# A nanobody against a bacterial YhcG N-terminal domain-containing protein

The starting design is a 118-residue nanobody that lays its CDR3 loop across a largely helical face of the target, a bacterial YhcG N-terminal domain-containing protein. All structures and outcomes here come from structure prediction, so real binding may differ.

Target sequence: MSDKPVSLLIPPEGYADWLGDLKTRIHAAQQRATLAVNRELVLLYWQIGRDILARQAEQGWGAKVIDRLAQDLRRAFPDMKGFSRANLMYMRAFAECFRQPKMRPV

Starting design: EVQLVESGGGLVQPGGSLRLSCAASDYTFGIIAMGWYRQAPGKGREFVAAISSEGITSYADSVKGRFTISRDNSKNTVYLQMNSLRAEDTAVYYCAAFRLLGVIRMYWGQGTQVTVSS

In silico complex, binder last:
């Protein structure tokens, strides 16, 4: 056995294989967590899109109102991604495709 | 980026049929719906049909009963069977996909021309 301390430049035996497996496990866990959050976000974004469609049809909401909505949502939820003007328009497009109640399980 | 490749467009007589295909590749994880839009000359792009990752279908009123959207077992390819075609169905048909991974985005293919003419 070496009397010298283990160098940080030379990893212990098996470290690289263990690290590779750990990275794989971390990525898999991140992916599962992302999928779980996405299931909840599908319903939320569909509902936001439905609300935008209804407001545009009933109250004449124009592009300036959608810009204001994006700004207000980003201010209220600064740690959340997905509230840009483009994202709101994608939510609207998604909801326009699936207008029937069966898109939303009850 | 999600890549969408359409095929199956062409010239057909009124009353005829065509089947469009759209294959999604690259970054297909998180796709929640795929579908078809069309754009006739001088007009805006309009919704035609969509199918969700759960198999729920939706159609524009103008195509109900004539068009059928479906997908293959992999869920990465969607088809649009177009029957009883009319001159007003002439358009560039675009495949679209909705992908959600924290944020929602929409992706487009390059389009395929469908011409209904005698």
């Amino acid at each position: 056995m070496s009397d010298k301390p283990v160098s940080l430049l030379i990893p212990p035996e098996g470290y690289a294989d263990w690290l590779g497996d750990l990275k794989t496990r971390i990525h898999a866990a991140q992916q599962r967590a992302t999928l779980a959050v996405n299931r909840e976000l599908v319903l939320l974004y569909w509902q936001i899109g439905r609300d935008i469609l209804a407001r545009q049809a009933e109250q004449g909401w124009g592009a300036k109102v959608i810009d204001r909505l994006a700004q207000d949502l980003r201010r209220a939820f600064p740690d959340m991604k997905g509230f840009s003007r483009a994202n709101l328009m994608y939510m609207r497009a998604f909801a326009e495709c699936f207008r029937q109640p069966k898109m939303r399980p009850v | 980026e999600v890549q969408l490749v359409e095929s199956g467009g062409g010239l057909v007589q009124p009353g005829g049929s065509l089947r469009l295909s759209c294959a999604a590749s690259d970054y297909t994880f998180g796709i929640i719906a795929m579908g078809w839009y069309r754009q006739a000359p001088g007009k805006g792009r309009e919704f035609v049909a969509a199918i969700s990752s759960e198999g729920i279908t939706s159609y524009a009123d103008s195509v109900k009963g004539r068009f059928t959207i479906s997908r293959d077992n992999s869920k990465n390819t969607v088809y649009l069977q177009m029957n009883s075609l009319r001159a007003e169905d002439t358009a560039v048909y675009y495949c679209a996909a909705f992908r959600l991974l924290g944020v929602i985005r929409m992706y487009w293919g390059q389009g395929t021309q469908v011409t209904v003419s005698s």

Numbering runs sequentially along each chain and follows no antibody scheme. Target residues are always labelled as such, and all others belong to the nanobody.

In CDR3, Phe98, Leu100 and Ile104 cover a mostly hydrophobic patch that includes target Val42, Tyr45, Tyr90 and Phe94. Ile32 joins them from CDR1, while CDR2 and the nearby framework rest around target Cys97, Phe98 and Met103. Each trial alters the working design, the best one found so far.

## Trial 1

Ile32→Val, Phe98→Tyr and Leu100→Phe alter three hydrophobic contacts. Ile32 rests on target Val42 and Phe94, Phe98 on target Ala93, Phe94 and Cys97, and Leu100 on target Asn38, Leu41, Val42 and Tyr45. The combination is predicted to destabilize the complex. No reliable pose emerges, so the cause cannot be traced.

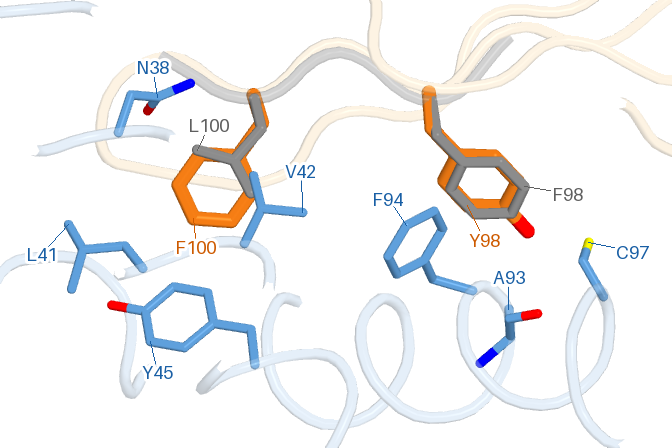
Leu100→Phe and Phe98→Tyr, with old side chains in gray, new ones in orange, and target residues including Tyr45 and Phe94 in blue. The close-ups each come from a single predicted structure, whose polar contacts are dashed; the description keeps to bonds found in a majority of the models.

## Trial 2

Gly102→Thr replaces a residue whose backbone hydrogen-bonds to target Asn38 and Tyr45, and Val103→Glu one that lies against target Lys81 and Gly82. The modelled interaction gets weaker. Thr102 keeps only the bond to target Tyr45, and Glu103 touches target Lys81 without forming a salt bridge. The loop may need glycine's flexibility, valine's nonpolar surface, or both.

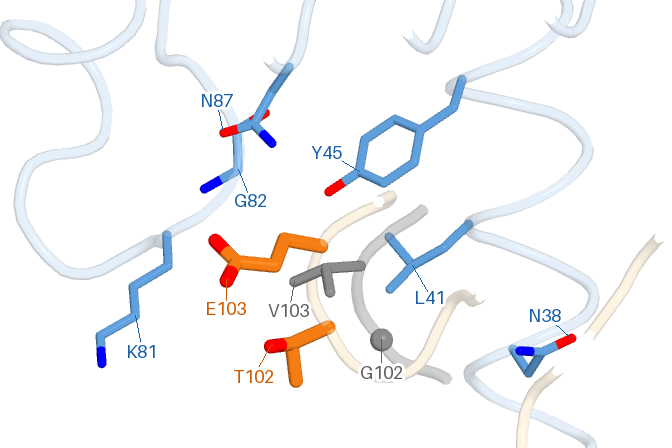
Val103→Glu and Gly102→Thr near target Asn38, Tyr45, Lys81 and Gly82.

## Trial 3

Ser58→Gly removes a side chain that hydrogen-bonds to the backbone of target Cys97 and touches target Phe98. Ile104→Leu reshapes one that meets target Tyr45, Tyr90, Met91 and Phe94. The pair is predicted to stabilize the complex, and both changes enter the working design.

Leu104 keeps the backbone hydrogen bond to target Asn87 and the same packing, except on target Phe94. Gly58 only grazes the target, and Gly102 loses its bond to target Asn38. These lost contacts do not explain the gain.

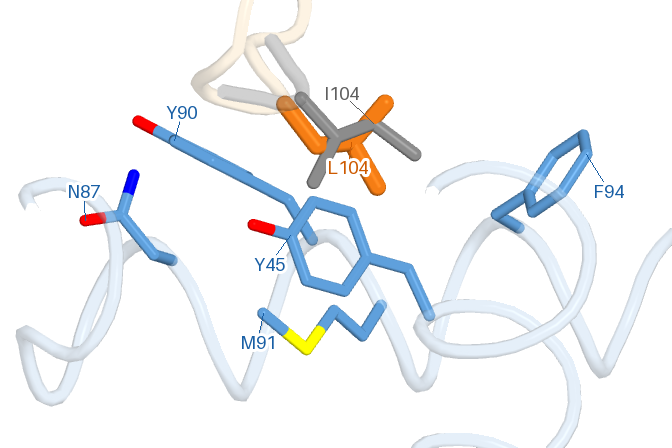
Ile104→Leu among target Tyr45, Asn87, Tyr90, Met91 and Phe94.

## Trial 4

Gly58→Ala adds a methyl group close to target Cys97 and Phe98, while Phe98→Tyr adds a hydroxyl to the ring on target Ala93, Phe94 and Cys97. These small additions are predicted to be very harmful, and the pose becomes uncertain. A hydroxyl could be costly to bury against so nonpolar a surface.

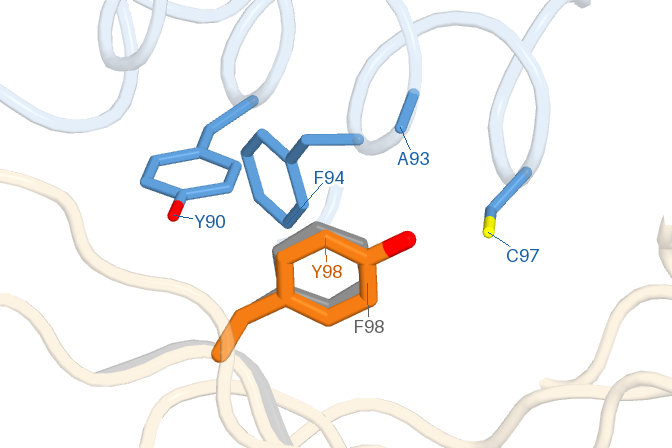
Phe98→Tyr beside target Ala93, Phe94 and Cys97.

## Trial 5

This trial combines Ile32→Leu, Ala50→Tyr and Gly102→Lys. Ile32 contacts target Val42 and Phe94, Ala50 sits against target Cys97 and Phe98, and the Gly102 backbone bonds to target Tyr45. The modelled interaction gets much weaker, with no dependable pose. Crowding is plausible, since two very small residues become large.

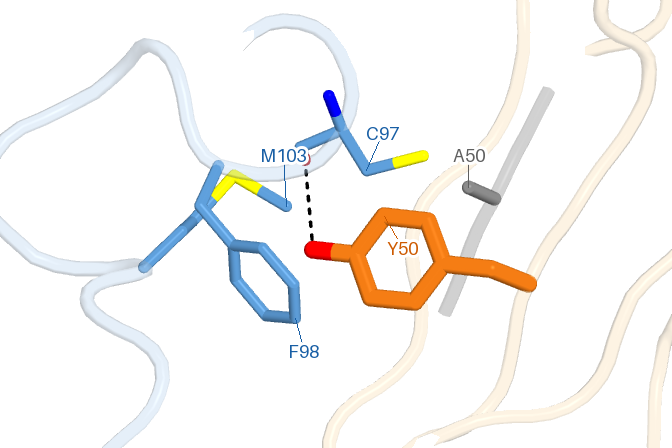
Ala50→Tyr near target Cys97, Phe98 and Met103.

## Trial 6

Ala50→Tyr and Ser52→Trp put aromatic rings in CDR2, where both original residues touch target Phe98. They are predicted to destabilize the complex severely. The model cannot place the nanobody with confidence, perhaps because the rings lack room.

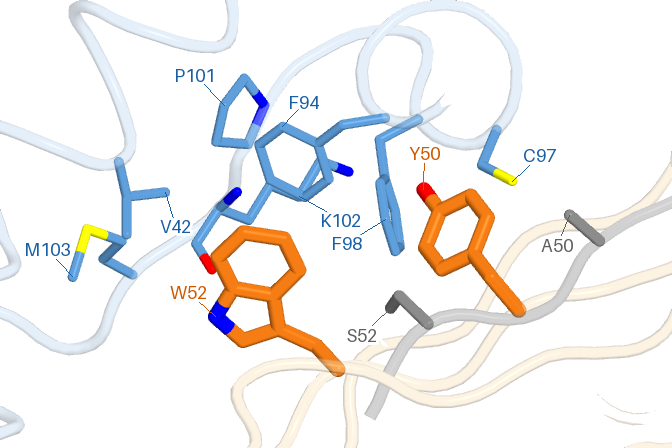
Ser52→Trp and Ala50→Tyr around target Cys97, Phe98 and Met103.

## Trial 7

The changes are Ile51→Pro, Phe98→Tyr and Gly102→Leu. Ile51 only brushes target Phe98, the nanobody's Phe98 covers target Ala93, Phe94 and Cys97, and Gly102 bonds to target Tyr45. A far weaker interaction is predicted, without a settled pose. Proline could disturb the strand leading into CDR2, but the other two changes are also suspects.

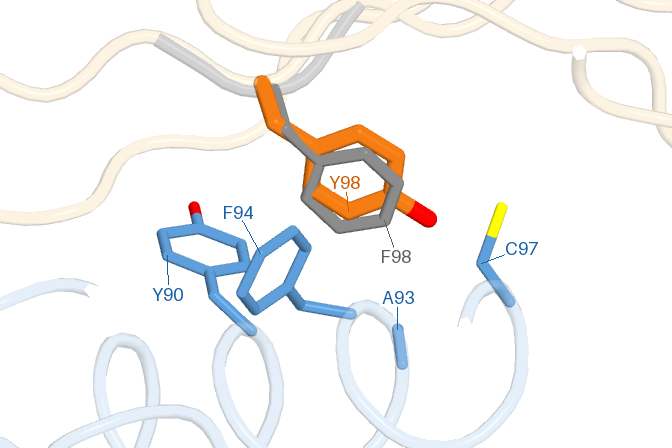
Phe98→Tyr facing target Tyr90, Ala93, Phe94 and Cys97.

## Trial 8

Glu54→Asp shortens a residue with no steady target contact. Gly58→Ser and Leu104→Ile restore the starting residues, beside target Cys97 and target Tyr45, Tyr90 and Met91 respectively. The set is predicted to be harmful.

Ser58 regains its hydrogen bond, Ile104 reaches target Phe94 again, and Asp54 grazes target Val106, while Met106 loses target Ala93. The result agrees with trial 3: restoring contacts need not improve the prediction.

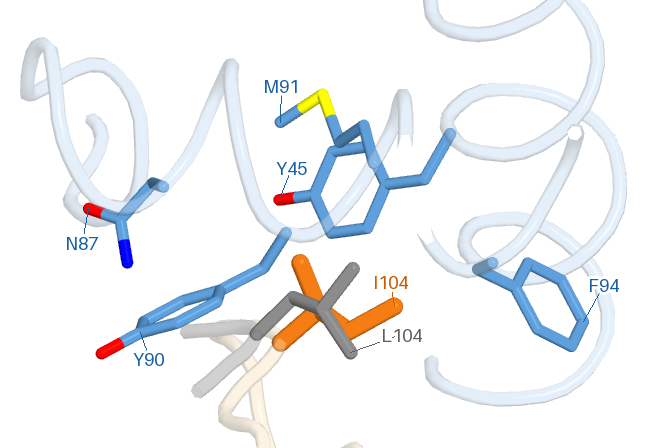
Leu104→Ile next to target Tyr45, Tyr90, Met91 and Phe94.

## Trial 9

Phe98→Gln, Leu104→Phe and Arg105→Lys all fall in CDR3. Phe98 lies on target Ala93, Phe94 and Cys97, Leu104 on target Tyr45, Tyr90 and Met91, and Arg105 skims target Tyr90. Together they are predicted to destabilize the complex greatly.

Gln98 retains only target Phe94, and Lys105 has no steady contact. Phe104 touches more of the target, and Glu54 gains a salt bridge to target Arg39, but Gly102, Val103 and Met106 each lose a contact. Losing one ring and adding another probably unsettles the loop.

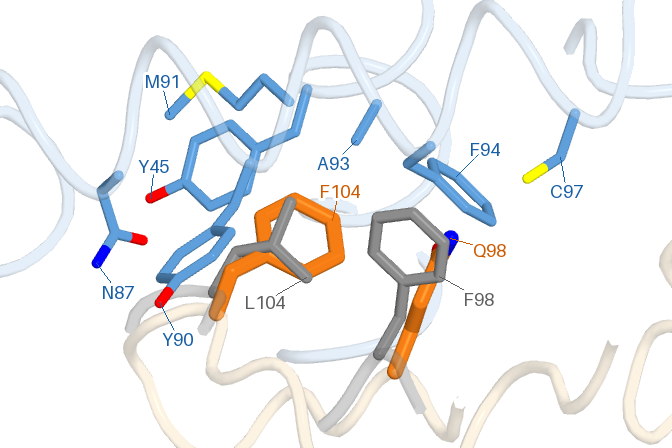
Leu104→Phe and Phe98→Gln against target Tyr45, Tyr90, Phe94 and Cys97.

## Trial 10

Ala50→Leu and Phe98→Tyr enlarge two residues that both touch target Cys97. The modelled interaction weakens sharply, and no trustworthy pose remains. Tight space around that cysteine would fit this result and the earlier ones at both positions.

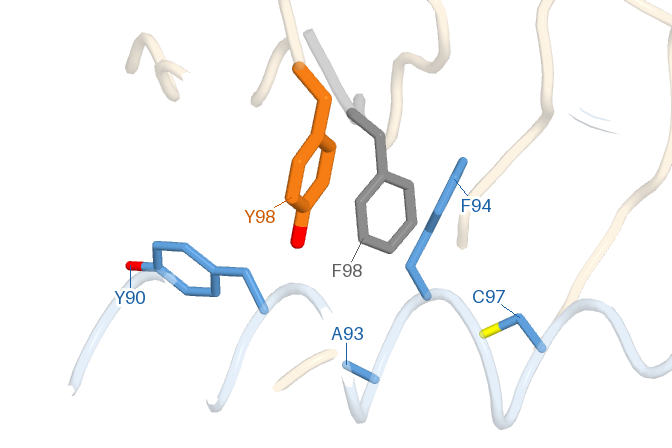
Phe98→Tyr alongside target Ala93, Phe94 and Cys97.

## Trial 11

Thr57→Tyr enlarges a residue at the edge of target Phe98, and Val103→Ile extends the one on target Lys81 and Gly82. The pair is predicted to be harmless but is not kept. Both positions retain their contacts, suggesting that the added bulk has room.

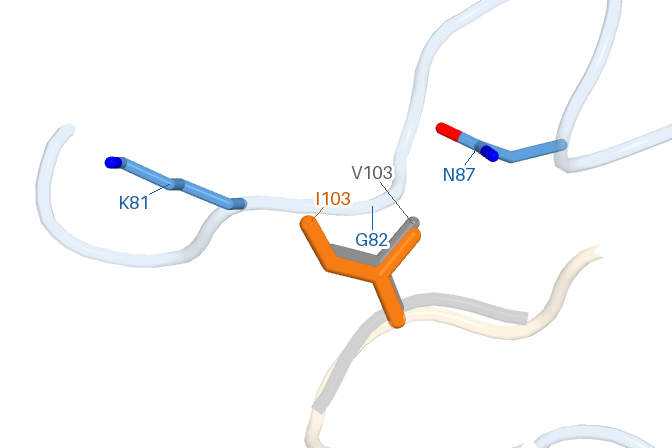
Val103→Ile by target Lys81, Gly82 and Asn87.

## Trial 12

Phe29→Gly removes the ring touching target Leu35, and Ile56→Thr shrinks the side chain on target Lys102 and Met103. The modelled interaction stays about the same, as the working design remains in place. Gly29 makes no steady contact, and Thr56 settles on target Phe98. The original contacts appear dispensable.

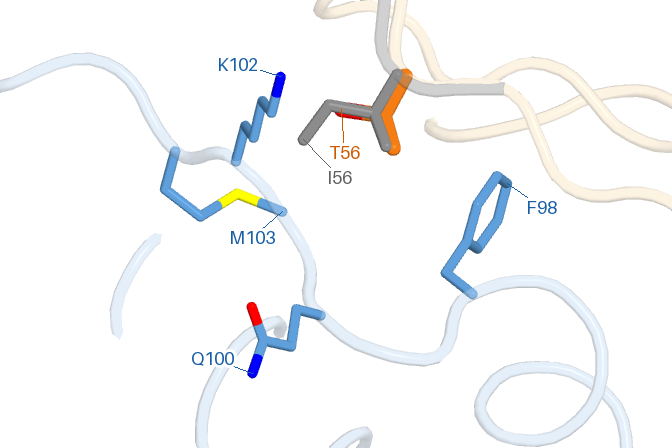
Ile56→Thr near target Phe98, Lys102 and Met103.

## Trial 13

Thr57→Ser and Leu101→Lys alter residues that graze target Phe98 and Asn38 respectively. Leu100→Ile alters one that packs against target Leu41, Val42 and Tyr45 and bonds through its backbone to target Asn38. Little difference is predicted, and the changes are not adopted.

Ile100 loses the hydrogen bond but preserves the packing, which may be what matters. Ser57 stays marginal, and Lys101 probably faces solvent.

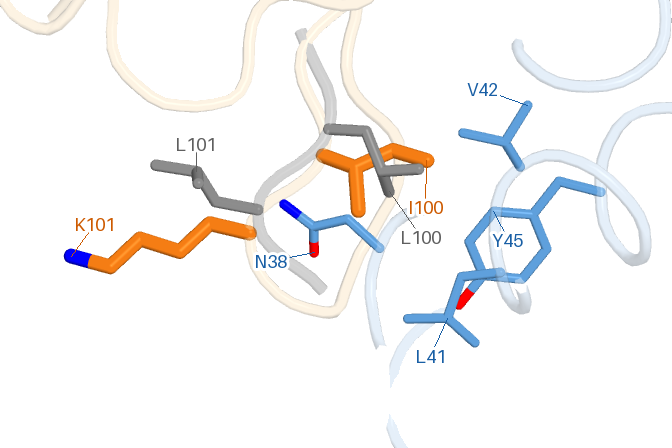
Leu100→Ile and Leu101→Lys beside target Asn38, Leu41, Val42 and Tyr45.

## Trial 14

Ile56→Phe adds a ring by target Lys102 and Met103, while Phe98→Val removes the one on target Ala93, Phe94 and Cys97. The changes are predicted to be highly harmful, leaving the pose unresolved. Valine is probably too short to cover that patch, though Phe56 may share the blame.

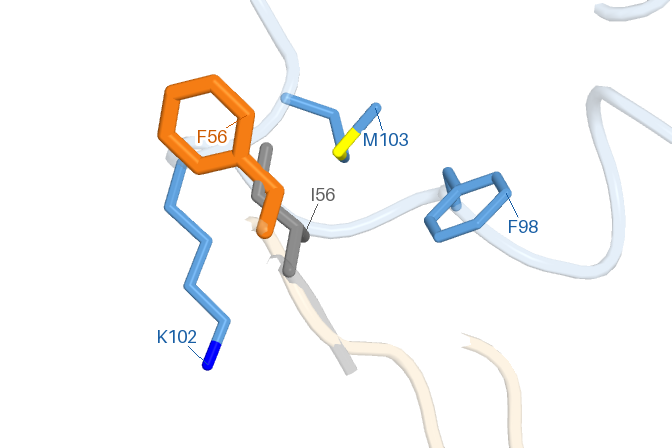
Ile56→Phe close to target Phe98, Lys102 and Met103.

## Trial 15

Phe29→Ser replaces the ring on target Leu35, and Glu54→Gly and Arg99→Gln remove charges that have no steady target partner. The modelled interaction gets stronger, and all three changes join the working design.

Ser29 and Gln99 make no steady contact, and Gly54 only brushes target Val106. Elsewhere, Ala33 gains target Phe94, and Ser52 and Ile56 gain target Pro105. The nanobody may be seating more closely, though no single change can be credited.

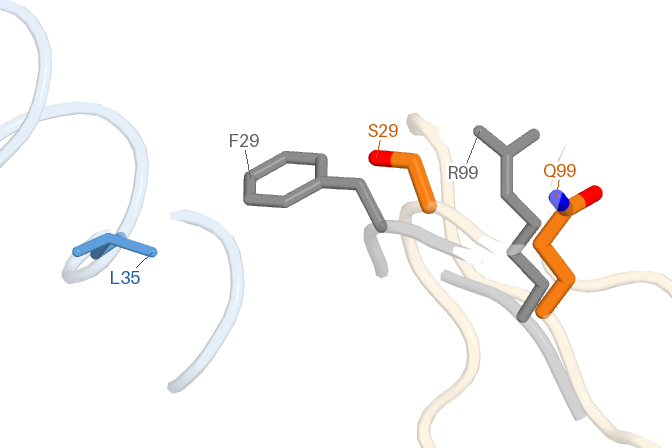
Phe29→Ser and Arg99→Gln, shown with target Leu35.

## Trial 16

This trial makes Ser52→Gly, Gly102→Pro and Leu104→Tyr. Ser52 contacts target Phe98 and Pro105, Gly102 now lightly touches target Leu41, Tyr45 and Lys81, and Leu104 meets target Tyr45, Tyr90 and Met91. Severe destabilization is predicted, with no convincing pose. Proline may distort CDR3, and tyrosine may be too bulky at 104, as phenylalanine may have been.

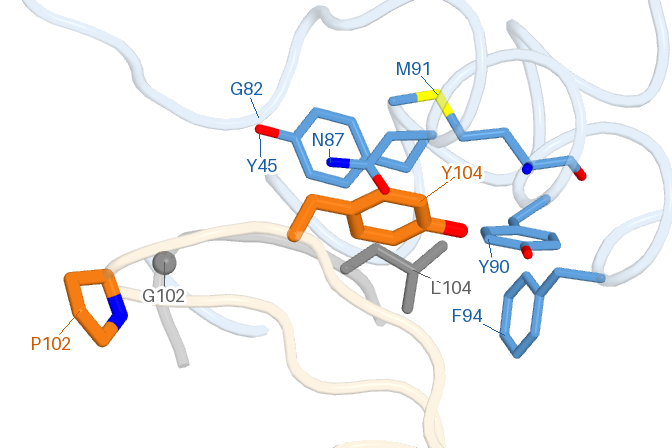
Leu104→Tyr and Gly102→Pro near target Tyr45, Asn87, Tyr90 and Met91.

## Trial 17

Leu100→Phe enlarges the residue on target Leu41, Val42 and Tyr45, and Gly102→Asn adds a side chain nearby. Met106→Thr shortens the residue on target Tyr90 and Ala93. The modelled interaction becomes far weaker.

Phe100 adds target Asn38, Asn102 only grazes target Tyr45, and Thr106 misses target Ala93. Framework Tyr37 and Phe47 gain contacts while Ala33 and Ile56 lose those from trial 15, suggesting a less favorable tilt.

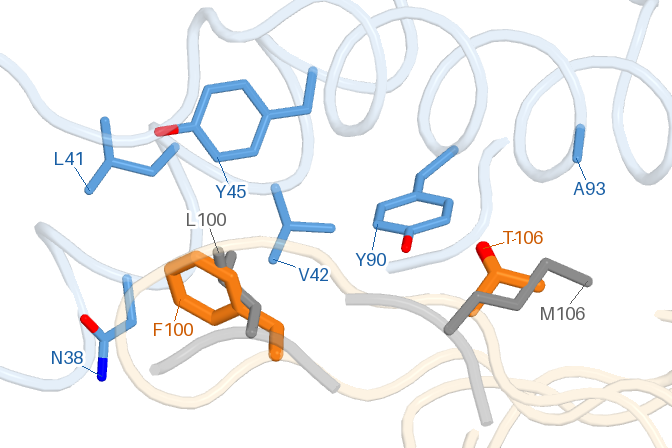
Leu100→Phe and Met106→Thr with target Val42, Tyr45, Tyr90 and Ala93.

## Trial 18

Ile32→Lys, Val103→Leu and Arg105→Gly span two loops. Ile32 rests on target Val42 and Phe94, Val103 on target Lys81 and Gly82, and Arg105 skims target Tyr90. The set is predicted to be very harmful, and no clear pose is found. Lysine's charge suits that nonpolar site poorly, but shape may matter too, since designs with valine or leucine at 32 also lost ground.

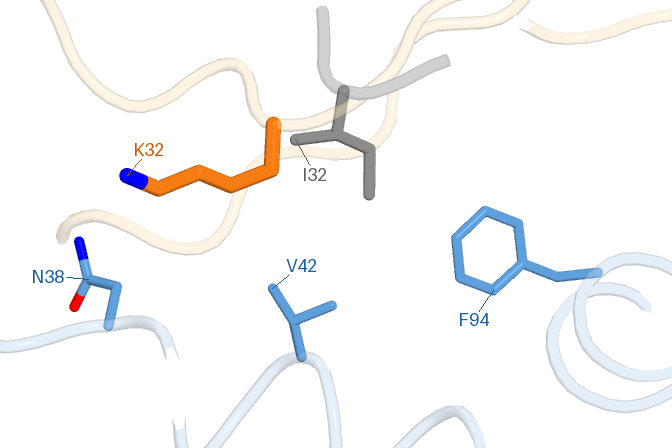
Ile32→Lys facing target Asn38, Val42 and Phe94.

## Trial 19

Arg105→Tyr replaces a marginal contact with target Tyr90, and Met106→Val shortens the side chain on target Tyr90 and Ala93. The pair is predicted to destabilize the complex.

Tyr105 remains marginal, and Val106 misses target Ala93. As in trial 17, the framework gains contacts while Ala33 and Ile56 lose some, and here Ile32 also leaves target Val42. Methionine's reach may help hold the nanobody's angle.

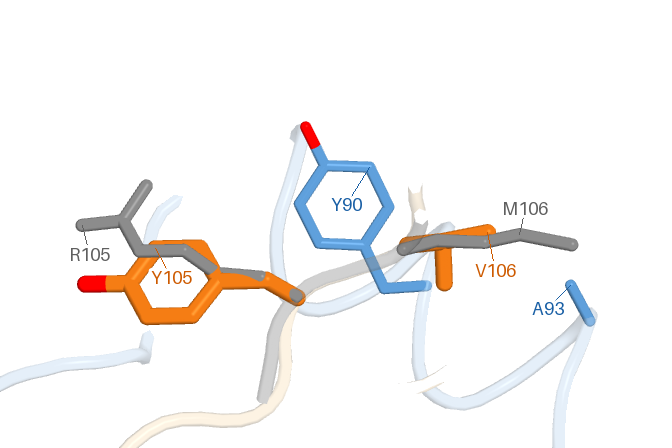
Met106→Val and Arg105→Tyr beside target Tyr90 and Ala93.

## The final design

The best design overall comes from trial 15 and carries Phe29→Ser, Glu54→Gly, Ser58→Gly, Arg99→Gln and Ile104→Leu. Its predicted interaction is much stronger than that of the start, and the modelled interface is moderately confident.

Final sequence: EVQLVESGGGLVQPGGSLRLSCAASDYTSGIIAMGWYRQAPGKGREFVAAISSGGITGYADSVKGRFTISRDNSKNTVYLQMNSLRAEDTAVYYCAAFQLLGVLRMYWGQGTQVTVSS

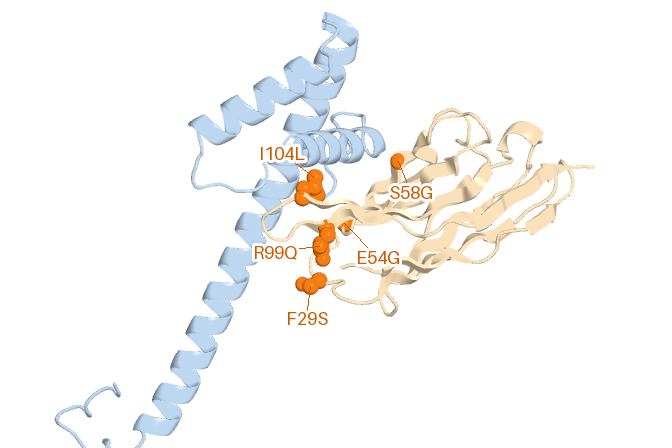
The final complex, with the target in pale blue, the nanobody in pale orange and the side chains that differ from the start as orange spheres.

## What this target wants

Every trial combines changes, so preferences at single positions are inferences. The predictions favor a closely fitted hydrophobic core: Phe98 on target Ala93, Phe94 and Cys97, Ile32 on target Val42 and Phe94, and leucine or isoleucine at 100 on target Leu41, Val42 and Tyr45. Leu104 covers target Tyr45, Tyr90 and Met91 and bonds through its backbone to target Asn87. Valine or isoleucine suits 103, and the long Met106 reaches target Ala93.

Around this core, the predictions favor small residues: Gly102 in CDR3, and Ala50, Ser52 and Gly58 near target Phe98. Position 29 needs no ring, 54 and 99 need no charge, and 57 and 101 appear tolerant.

They disfavor replacing Ile32, Phe98 or Gly102, enlarging Ala50, shortening Met106, and placing rings at 52, 100 or 104. Extra contacts alone are a poor guide to a stronger predicted interaction with this target.